Mutating a minibinder against an AcrR family regulator

The target was an AcrR family transcriptional regulator from Microlunatus.

Target sequence: MAVQRGILNVGAIIEHGIALADAGGLDAVSMRAIAERLGTGVMSLYRHVPNKEALIGLMVDTVSDRYSYPDHSDLDWRQSLTVLARTDWAMYLDHPWTLVASATSRPPVGPSTVRAMEWAYSAIAELGLSAQDTTGVIMAVTVHVQGVARQAIAERRLAEATGVDAAEWWRQQLTALDSGDHPLLEPIVQGFVEGDTERWLEFDLKLILDGVERRAAR

Starting binder sequence: SPEDDQIISRLDELLIIFGREEVGMSEDDIAANVDALGEADNEAAFQAAFRERLGAELDRRFRRFVARQ

Nothing here was measured in an experiment: all structures and effects on binding are computational predictions.

Round 1. The double mutation p.Gly38Ala/p.Ala40Glu was favored by the calculation over the starting design. Binder Gly38, in helix 2, and Ala40, in the following loop, had each made a backbone hydrogen bond to target Arg32, and the new residues kept those bonds. Ala38 also packed against target Val42. Its methyl group may have filled a small nonpolar gap, and alanine generally stabilizes a helix better than glycine does. Glu40 placed a negative charge near the arginine, although no salt bridge appeared. Because the mutations arrived together, neither could be credited alone. Both were carried forward.

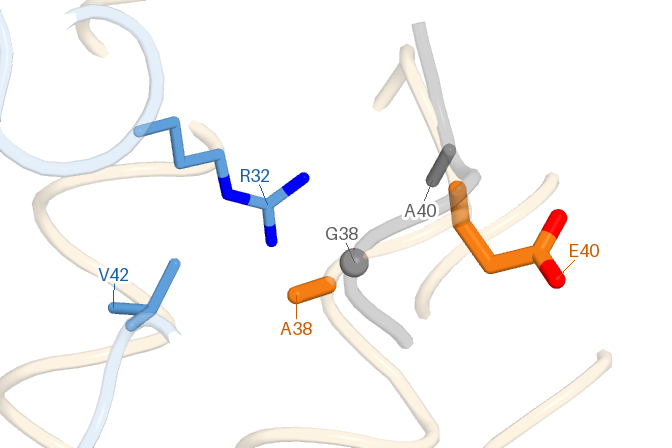
Close-up of p.Gly38Ala/p.Ala40Glu with target Arg32 and Val42, showing old side chains in gray, new ones in orange and target residues in blue. Each close-up shows one of several predicted models, with close polar atoms joined by dashes; some don't hold up in repeat predictions, and the text doesn't count them.

Round 2. With p.Asp41Pro, the calculation showed no clear preference relative to the best design so far. Binder Asp41, in the loop after helix 2, had no consistent contact with the target, and proline only grazed target Arg32. The partners of that arginine shifted: it gained a salt bridge to binder Asp5, but lost one to Asp12 and its hydrogen bond to the Ala38 backbone. These changes may have roughly offset each other. Asp41 was retained.

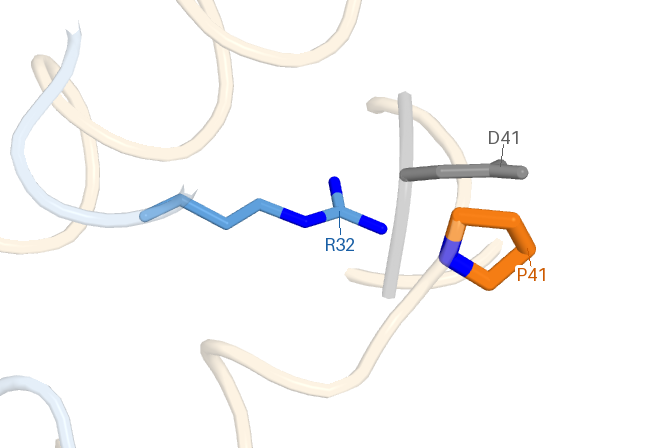
Close-up of p.Asp41Pro beside target Arg32.

Round 3. The calculation strongly disfavored p.Glu13Met/p.Ala31Ile. In the best design so far, binder Glu13 in helix 1 had lain against target Tyr46 and Asn51, while Ala31 in helix 2 had rested on target Met43. The variant could not be placed reliably on the target, so its contacts could not be read. Methionine removed a charged, hydrogen-bonding group from a partly polar site, and isoleucine added branched bulk where a methyl group had fitted. Either change, or both, could have been responsible, and neither was kept.

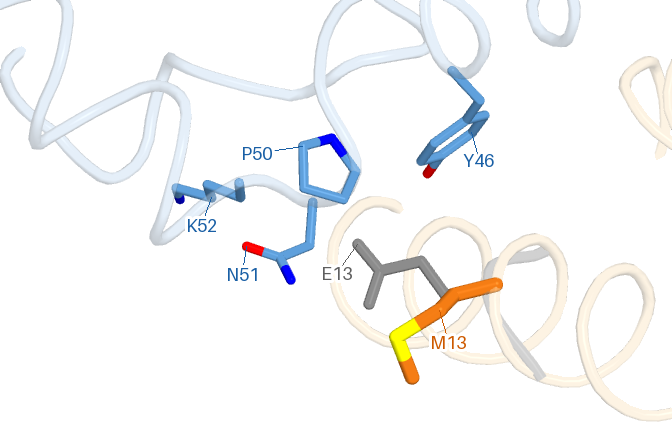
Close-up of p.Glu13Met, with the variant overlaid on the earlier design's pose, near target Tyr46, Pro50, Asn51 and Lys52.

Round 4. Next came p.Glu39Met, which was disfavored by the calculation. At this position, at the end of binder helix 2, neither glutamate nor methionine held a persistent contact with the target. The mutation exchanged a negative charge for a flexible nonpolar side chain, but the contacts did not explain the result. Glu39 stayed in the best design so far.

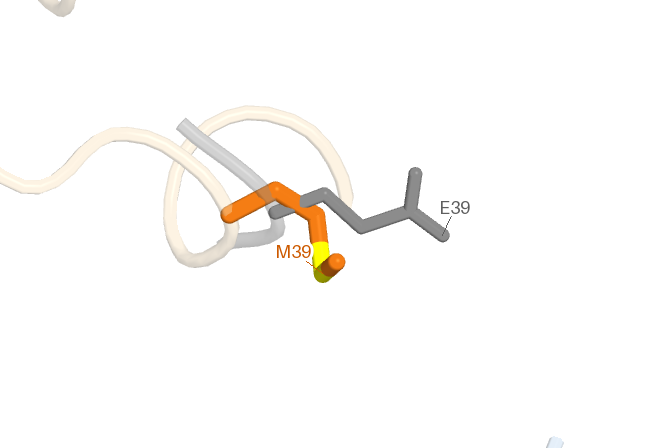
Close-up of p.Glu39Met, with no target residue near enough to be drawn.

Round 5. The mutation p.Ala38Arg was heavily disfavored by the calculation. Binder Ala38 had packed against target Val42 while its backbone accepted a hydrogen bond from target Arg32. With arginine in its place, no trustworthy binding arrangement emerged. A long side chain probably could not be accommodated in a space suited to alanine, and its positive charge would have sat close to that of Arg32. The mutation was dropped.

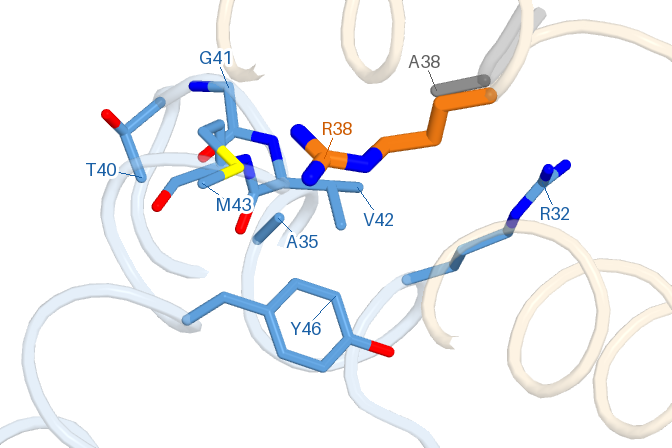
Close-up of p.Ala38Arg, with the variant overlaid on the earlier design's pose, near target Arg32, Val42, Met43 and Tyr46.

Round 6. The calculation strongly favored p.Ser9Asp. In the best design so far, binder Ser9 in helix 1 had only brushed target Ser30 and Tyr46. Aspartate packed against target Ser30, Met31 and Lys52, hydrogen-bonded to the Met31 backbone and formed a salt bridge with Lys52. Its short side chain seemed well matched to this site, where one carboxylate could both accept a backbone hydrogen bond and pair with a positive charge.

Nearby, binder Glu13 gained a hydrogen bond to target Tyr46. Binder Asp12 lost its packing on that tyrosine, and Asp35 lost a hydrogen bond to the target Met43 backbone, but the new interactions apparently outweighed these losses. Asp9 joined Ala38 and Glu40 in the best design so far.

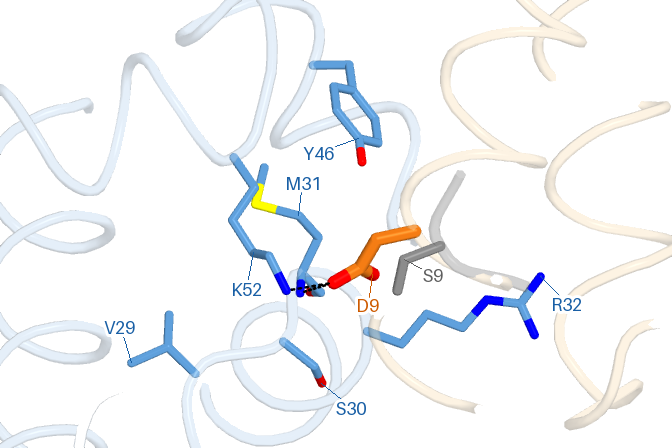
Close-up of p.Ser9Asp among target Ser30, Met31, Arg32, Tyr46 and Lys52.

Round 7. Tried again, now alongside Asp9, p.Glu39Met was favored by the calculation. Binder Glu39 had been in marginal contact with target Arg32, whereas Met39 made a backbone hydrogen bond to it. Elsewhere, binder Asp5 gained a salt bridge with Arg32, the Asp9 backbone gained a hydrogen bond to target Tyr46, and Asp35 packed against target Gly41. In exchange, Arg32 lost its packing with binder Ile8, its salt bridge with Asp12 and its hydrogen bond to the Leu37 backbone.

The new bond at position 39 did not use the methionine side chain, so the benefit may have come from a small shift in how the binder sat. The opposite result in round 4 suggested that the effect depended on the rest of the interface. Met39 was carried forward.

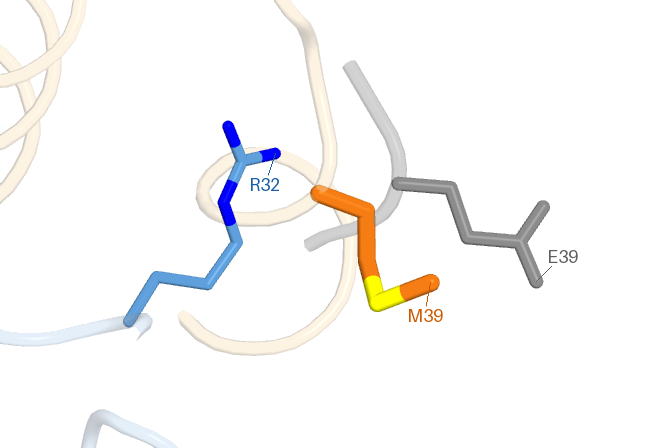
Close-up of p.Glu39Met beside target Arg32.

Round 8. The pair p.Val34Leu/p.Asp41Gln was neither favored nor disfavored by the calculation. Binder Val34, in helix 2, had packed against target Met43, and the longer leucine reached Val42 as well. Binder Asp41 had by now formed a salt bridge with target Arg32, while the neutral glutamine made no lasting contact. The contacts of binder Ile8, Asp12 and Leu37 with Arg32 returned, and those gained by Asp5, Asp9 and Asp35 in round 7 disappeared. Extra nonpolar packing may have balanced the lost charge pair, but the two effects were not separated. Neither mutation was adopted.

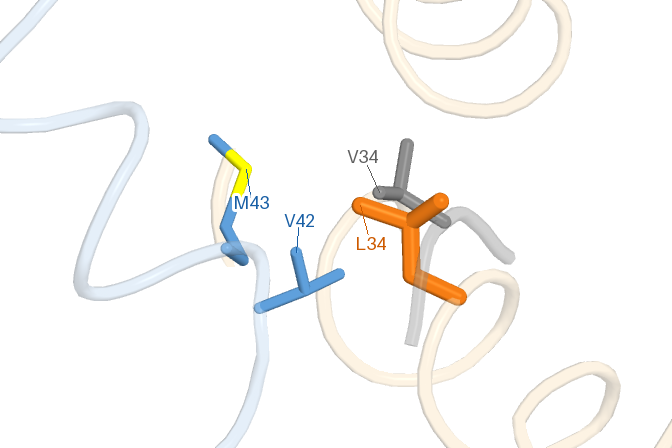
Close-up of p.Val34Leu against target Val42 and Met43.

Round 9. On the current background, p.Asp41Pro left the calculated outcome essentially unchanged. The salt bridge from binder Asp41 to target Arg32 gave way to a glancing contact from proline, and binder Gln6 gained a hydrogen bond to the backbone of target Asp27. Together with rounds 2 and 8, this suggested that the charge at position 41 was dispensable, perhaps because Arg32 had several other partners. The best design so far kept Asp41.

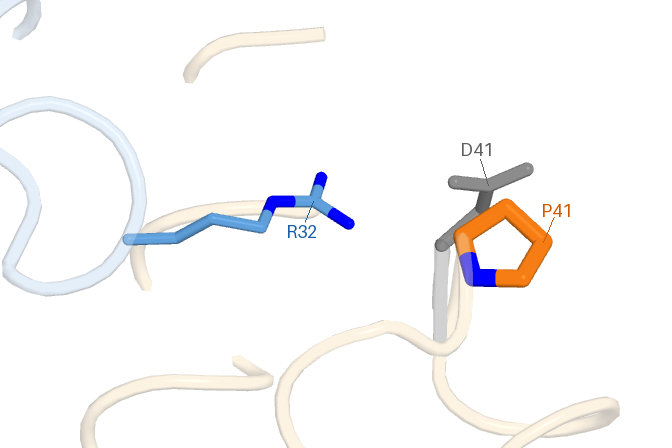
Close-up of p.Asp41Pro next to target Arg32.

Round 10. For p.Ala38Ile, the calculation came out strongly against the variant. Binder Ile38 kept the backbone hydrogen bond to target Arg32, but packed against that arginine instead of Val42. Binder Val34 moved from target Met43 to Val42. In helix 1, Ile8 and Asp12 regained their contacts with Arg32, while Asp5 lost its salt bridge and the Asp9 backbone lost its bond to target Tyr46. The branched side chain appeared to push helix 2 out of its earlier seat. Since uncharged isoleucine and charged arginine both fared badly here, size was the likeliest shared cause. Ala38 remained.

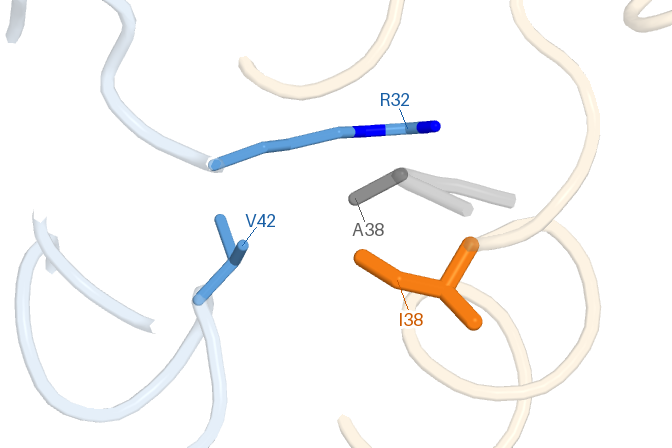
Close-up of p.Ala38Ile with target Arg32 and Val42.

Round 11. The combination p.Asp12Ala/p.Asp41Pro was disfavored by the calculation. Binder Asp12, in helix 1, had lightly touched target Val42 and Tyr46, and alanine kept only the faint contact with Tyr46. Pro41 replaced the salt bridge to target Arg32 with a backbone hydrogen bond. Binder Met39 lost its own backbone bond to Arg32, and Asp9 lost both its packing and its salt bridge with target Lys52. That weakening around Asp9 may have mattered most. Pro41 alone had been neutral, which pointed to Ala12 or to the pairing. Both mutations were discarded.

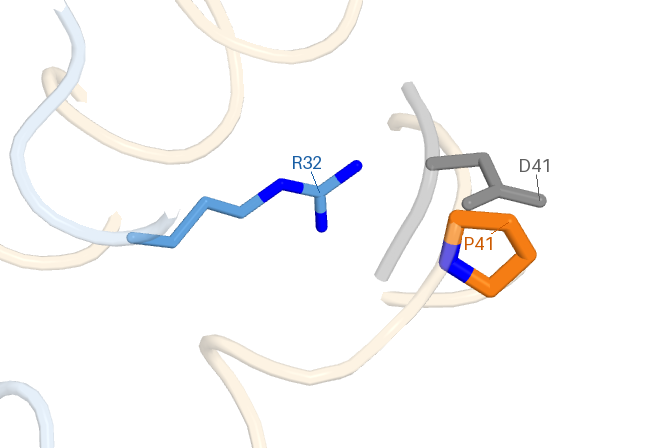
Close-up of p.Asp41Pro, from the double mutant, beside target Arg32.

Round 12. The calculation disfavored p.Asp9Glu by a wide margin. Like aspartate, binder Glu9 packed against target Ser30, Met31 and Lys52 and hydrogen-bonded to the Met31 backbone. However, it lacked the salt bridge with Lys52 and the backbone hydrogen bond to target Tyr46. The start of helix 1 also lost contacts: Pro2 left target Asp27, and Asp5 left Ser30 and Arg32. New contacts from binder Ile8 to Arg32, and from Asp12 to Arg32 and Tyr46, did not compensate. The charge was the same, so the extra methylene group probably put the carboxylate out of position and displaced the helix. Asp9 was kept.

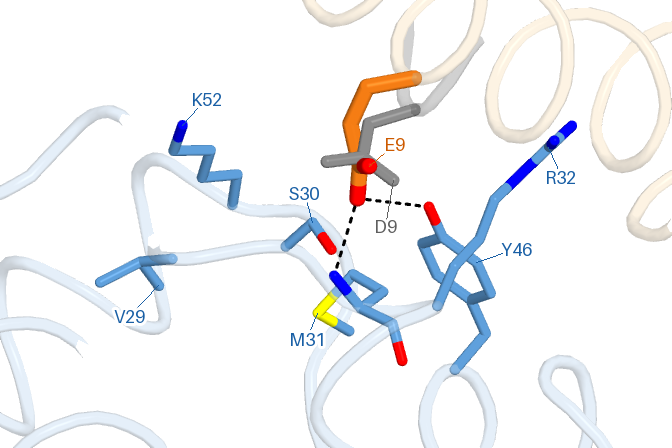
Close-up of p.Asp9Glu among target Ser30, Met31, Arg32, Tyr46 and Lys52.

Round 13. The calculation was indifferent to p.Arg51Lys. Binder position 51 lay in helix 3, and neither side chain engaged the target consistently. Exchanging one positive residue for another away from the interface would be expected to do little. The best design so far was unchanged.

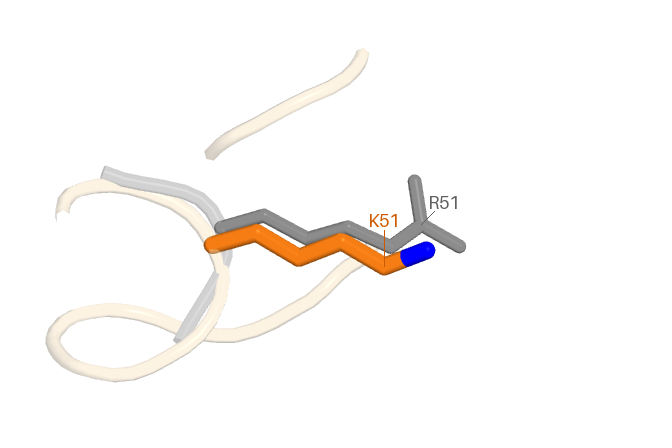
Close-up of p.Arg51Lys, with no target residue within drawing range.

Round 14. On its own, p.Asp12Ala made no appreciable difference to the calculation. The slight contacts of binder Asp12 with target Val42 and Tyr46 shrank to a slight contact with Tyr46. Thus each mutation from round 11 was tolerated singly, although the pair was disfavored. Both aspartates had formed salt bridges with target Arg32 in some models, so removing the two together may have left too little negative charge around it. Asp12 stayed.

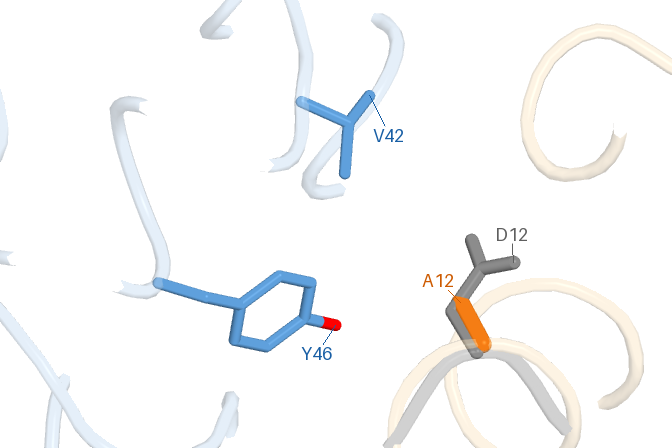
Close-up of p.Asp12Ala near target Val42 and Tyr46.

Round 15. With p.Arg64Ala, the variant was about as favored by the calculation as the best design so far. Binder Arg64, in helix 4, had no regular contact with the target, and alanine made none either. Losing a long, charged side chain here seemed irrelevant to the modelled interface. The mutation was not carried forward.

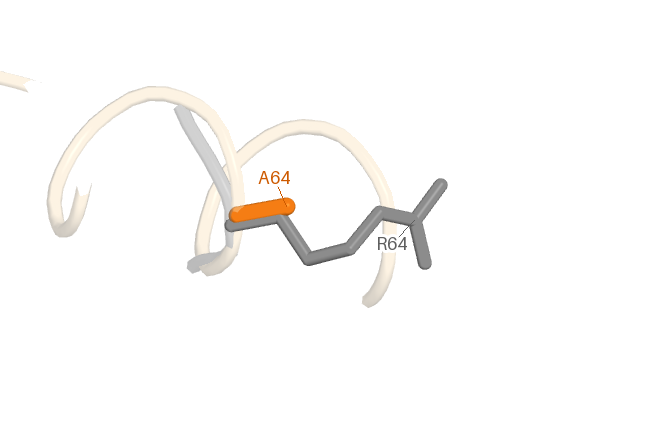
Close-up of p.Arg64Ala, with no target residue close enough to appear.

Round 16. The mutation p.Ala31Asn was sharply disfavored by the calculation. Binder Asn31 still packed against target Met43, as alanine had, but neighboring Ile30 lost its contact with that methionine. Farther away, binder Asp9 lost its packing and salt bridge with target Lys52. Binder Asp5 gained packing on target Arg32, and Asp35 on Met43, without making up the difference. A larger, polar side chain against the nonpolar methionine may have shifted the whole binder. A need for a small residue would also fit round 3, although Ile31 was never tried alone. Ala31 was retained.

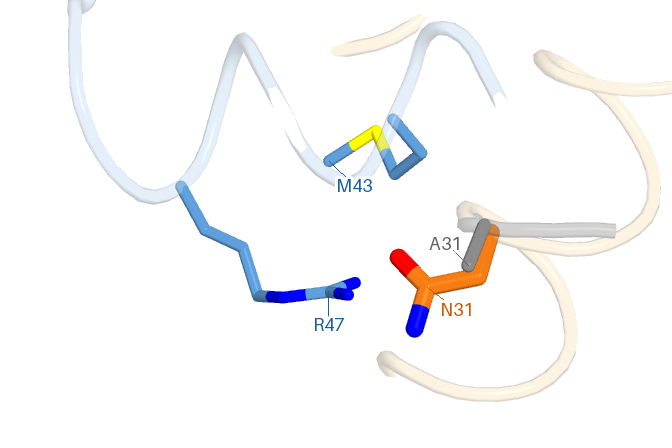
Close-up of p.Ala31Asn near target Met43 and Arg47.

The best design overall was the one from round 7, carrying p.Ser9Asp/p.Gly38Ala/p.Glu39Met/p.Ala40Glu. The calculation strongly favored it over the starting design and predicted its interface with confidence.

Final binder sequence: SPEDDQIIDRLDELLIIFGREEVGMSEDDIAANVDALAMEDNEAAFQAAFRERLGAELDRRFRRFVARQ

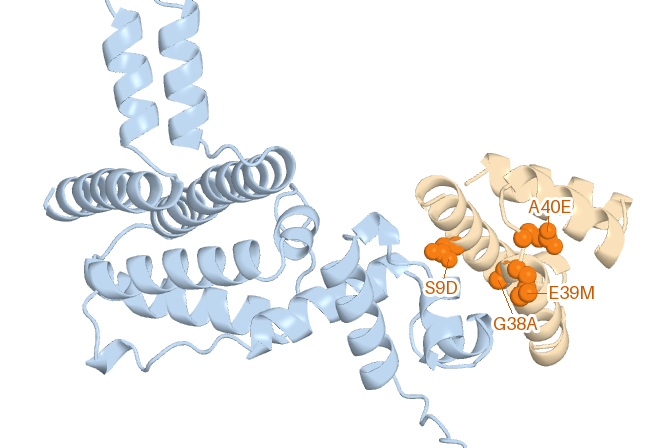
The whole final complex, with the target in pale blue, the binder in pale orange and side chains that differ from the start as orange spheres.

On binder helix 1, the predictions favored a short acidic side chain at position 9, able to reach both the target Met31 backbone and Lys52. Aspartate did far better than serine or glutamate, and several disfavored variants lost its salt bridge. Around it, binder Pro2 packed on target Asp27, Asp5 paired with Arg32, Glu13 hydrogen-bonded to Tyr46 and the Lys52 backbone, and Ile16 packed on Met43 and Tyr46. These residues supported the modelled interface, but none was tested by a single mutation.

On helix 2, the predictions favored a close nonpolar fit over target Val42 and Met43, supplied by binder Ile30, Ala31, Val34 and Ala38, with Asp35 bonding to the target backbone. Alanine was the preferred residue among those tried at positions 31 and 38. The backbone of binder residues 38 to 40 held target Arg32, with acidic side chains nearby, and Met39 helped only once Asp9 was present. Binder positions 12, 41, 51 and 64 tolerated the single mutations tried. The changes to avoid, according to the predictions, were lengthening Asp9, adding bulk at position 38, placing a larger polar residue at position 31, and replacing Asp12 and Asp41 together.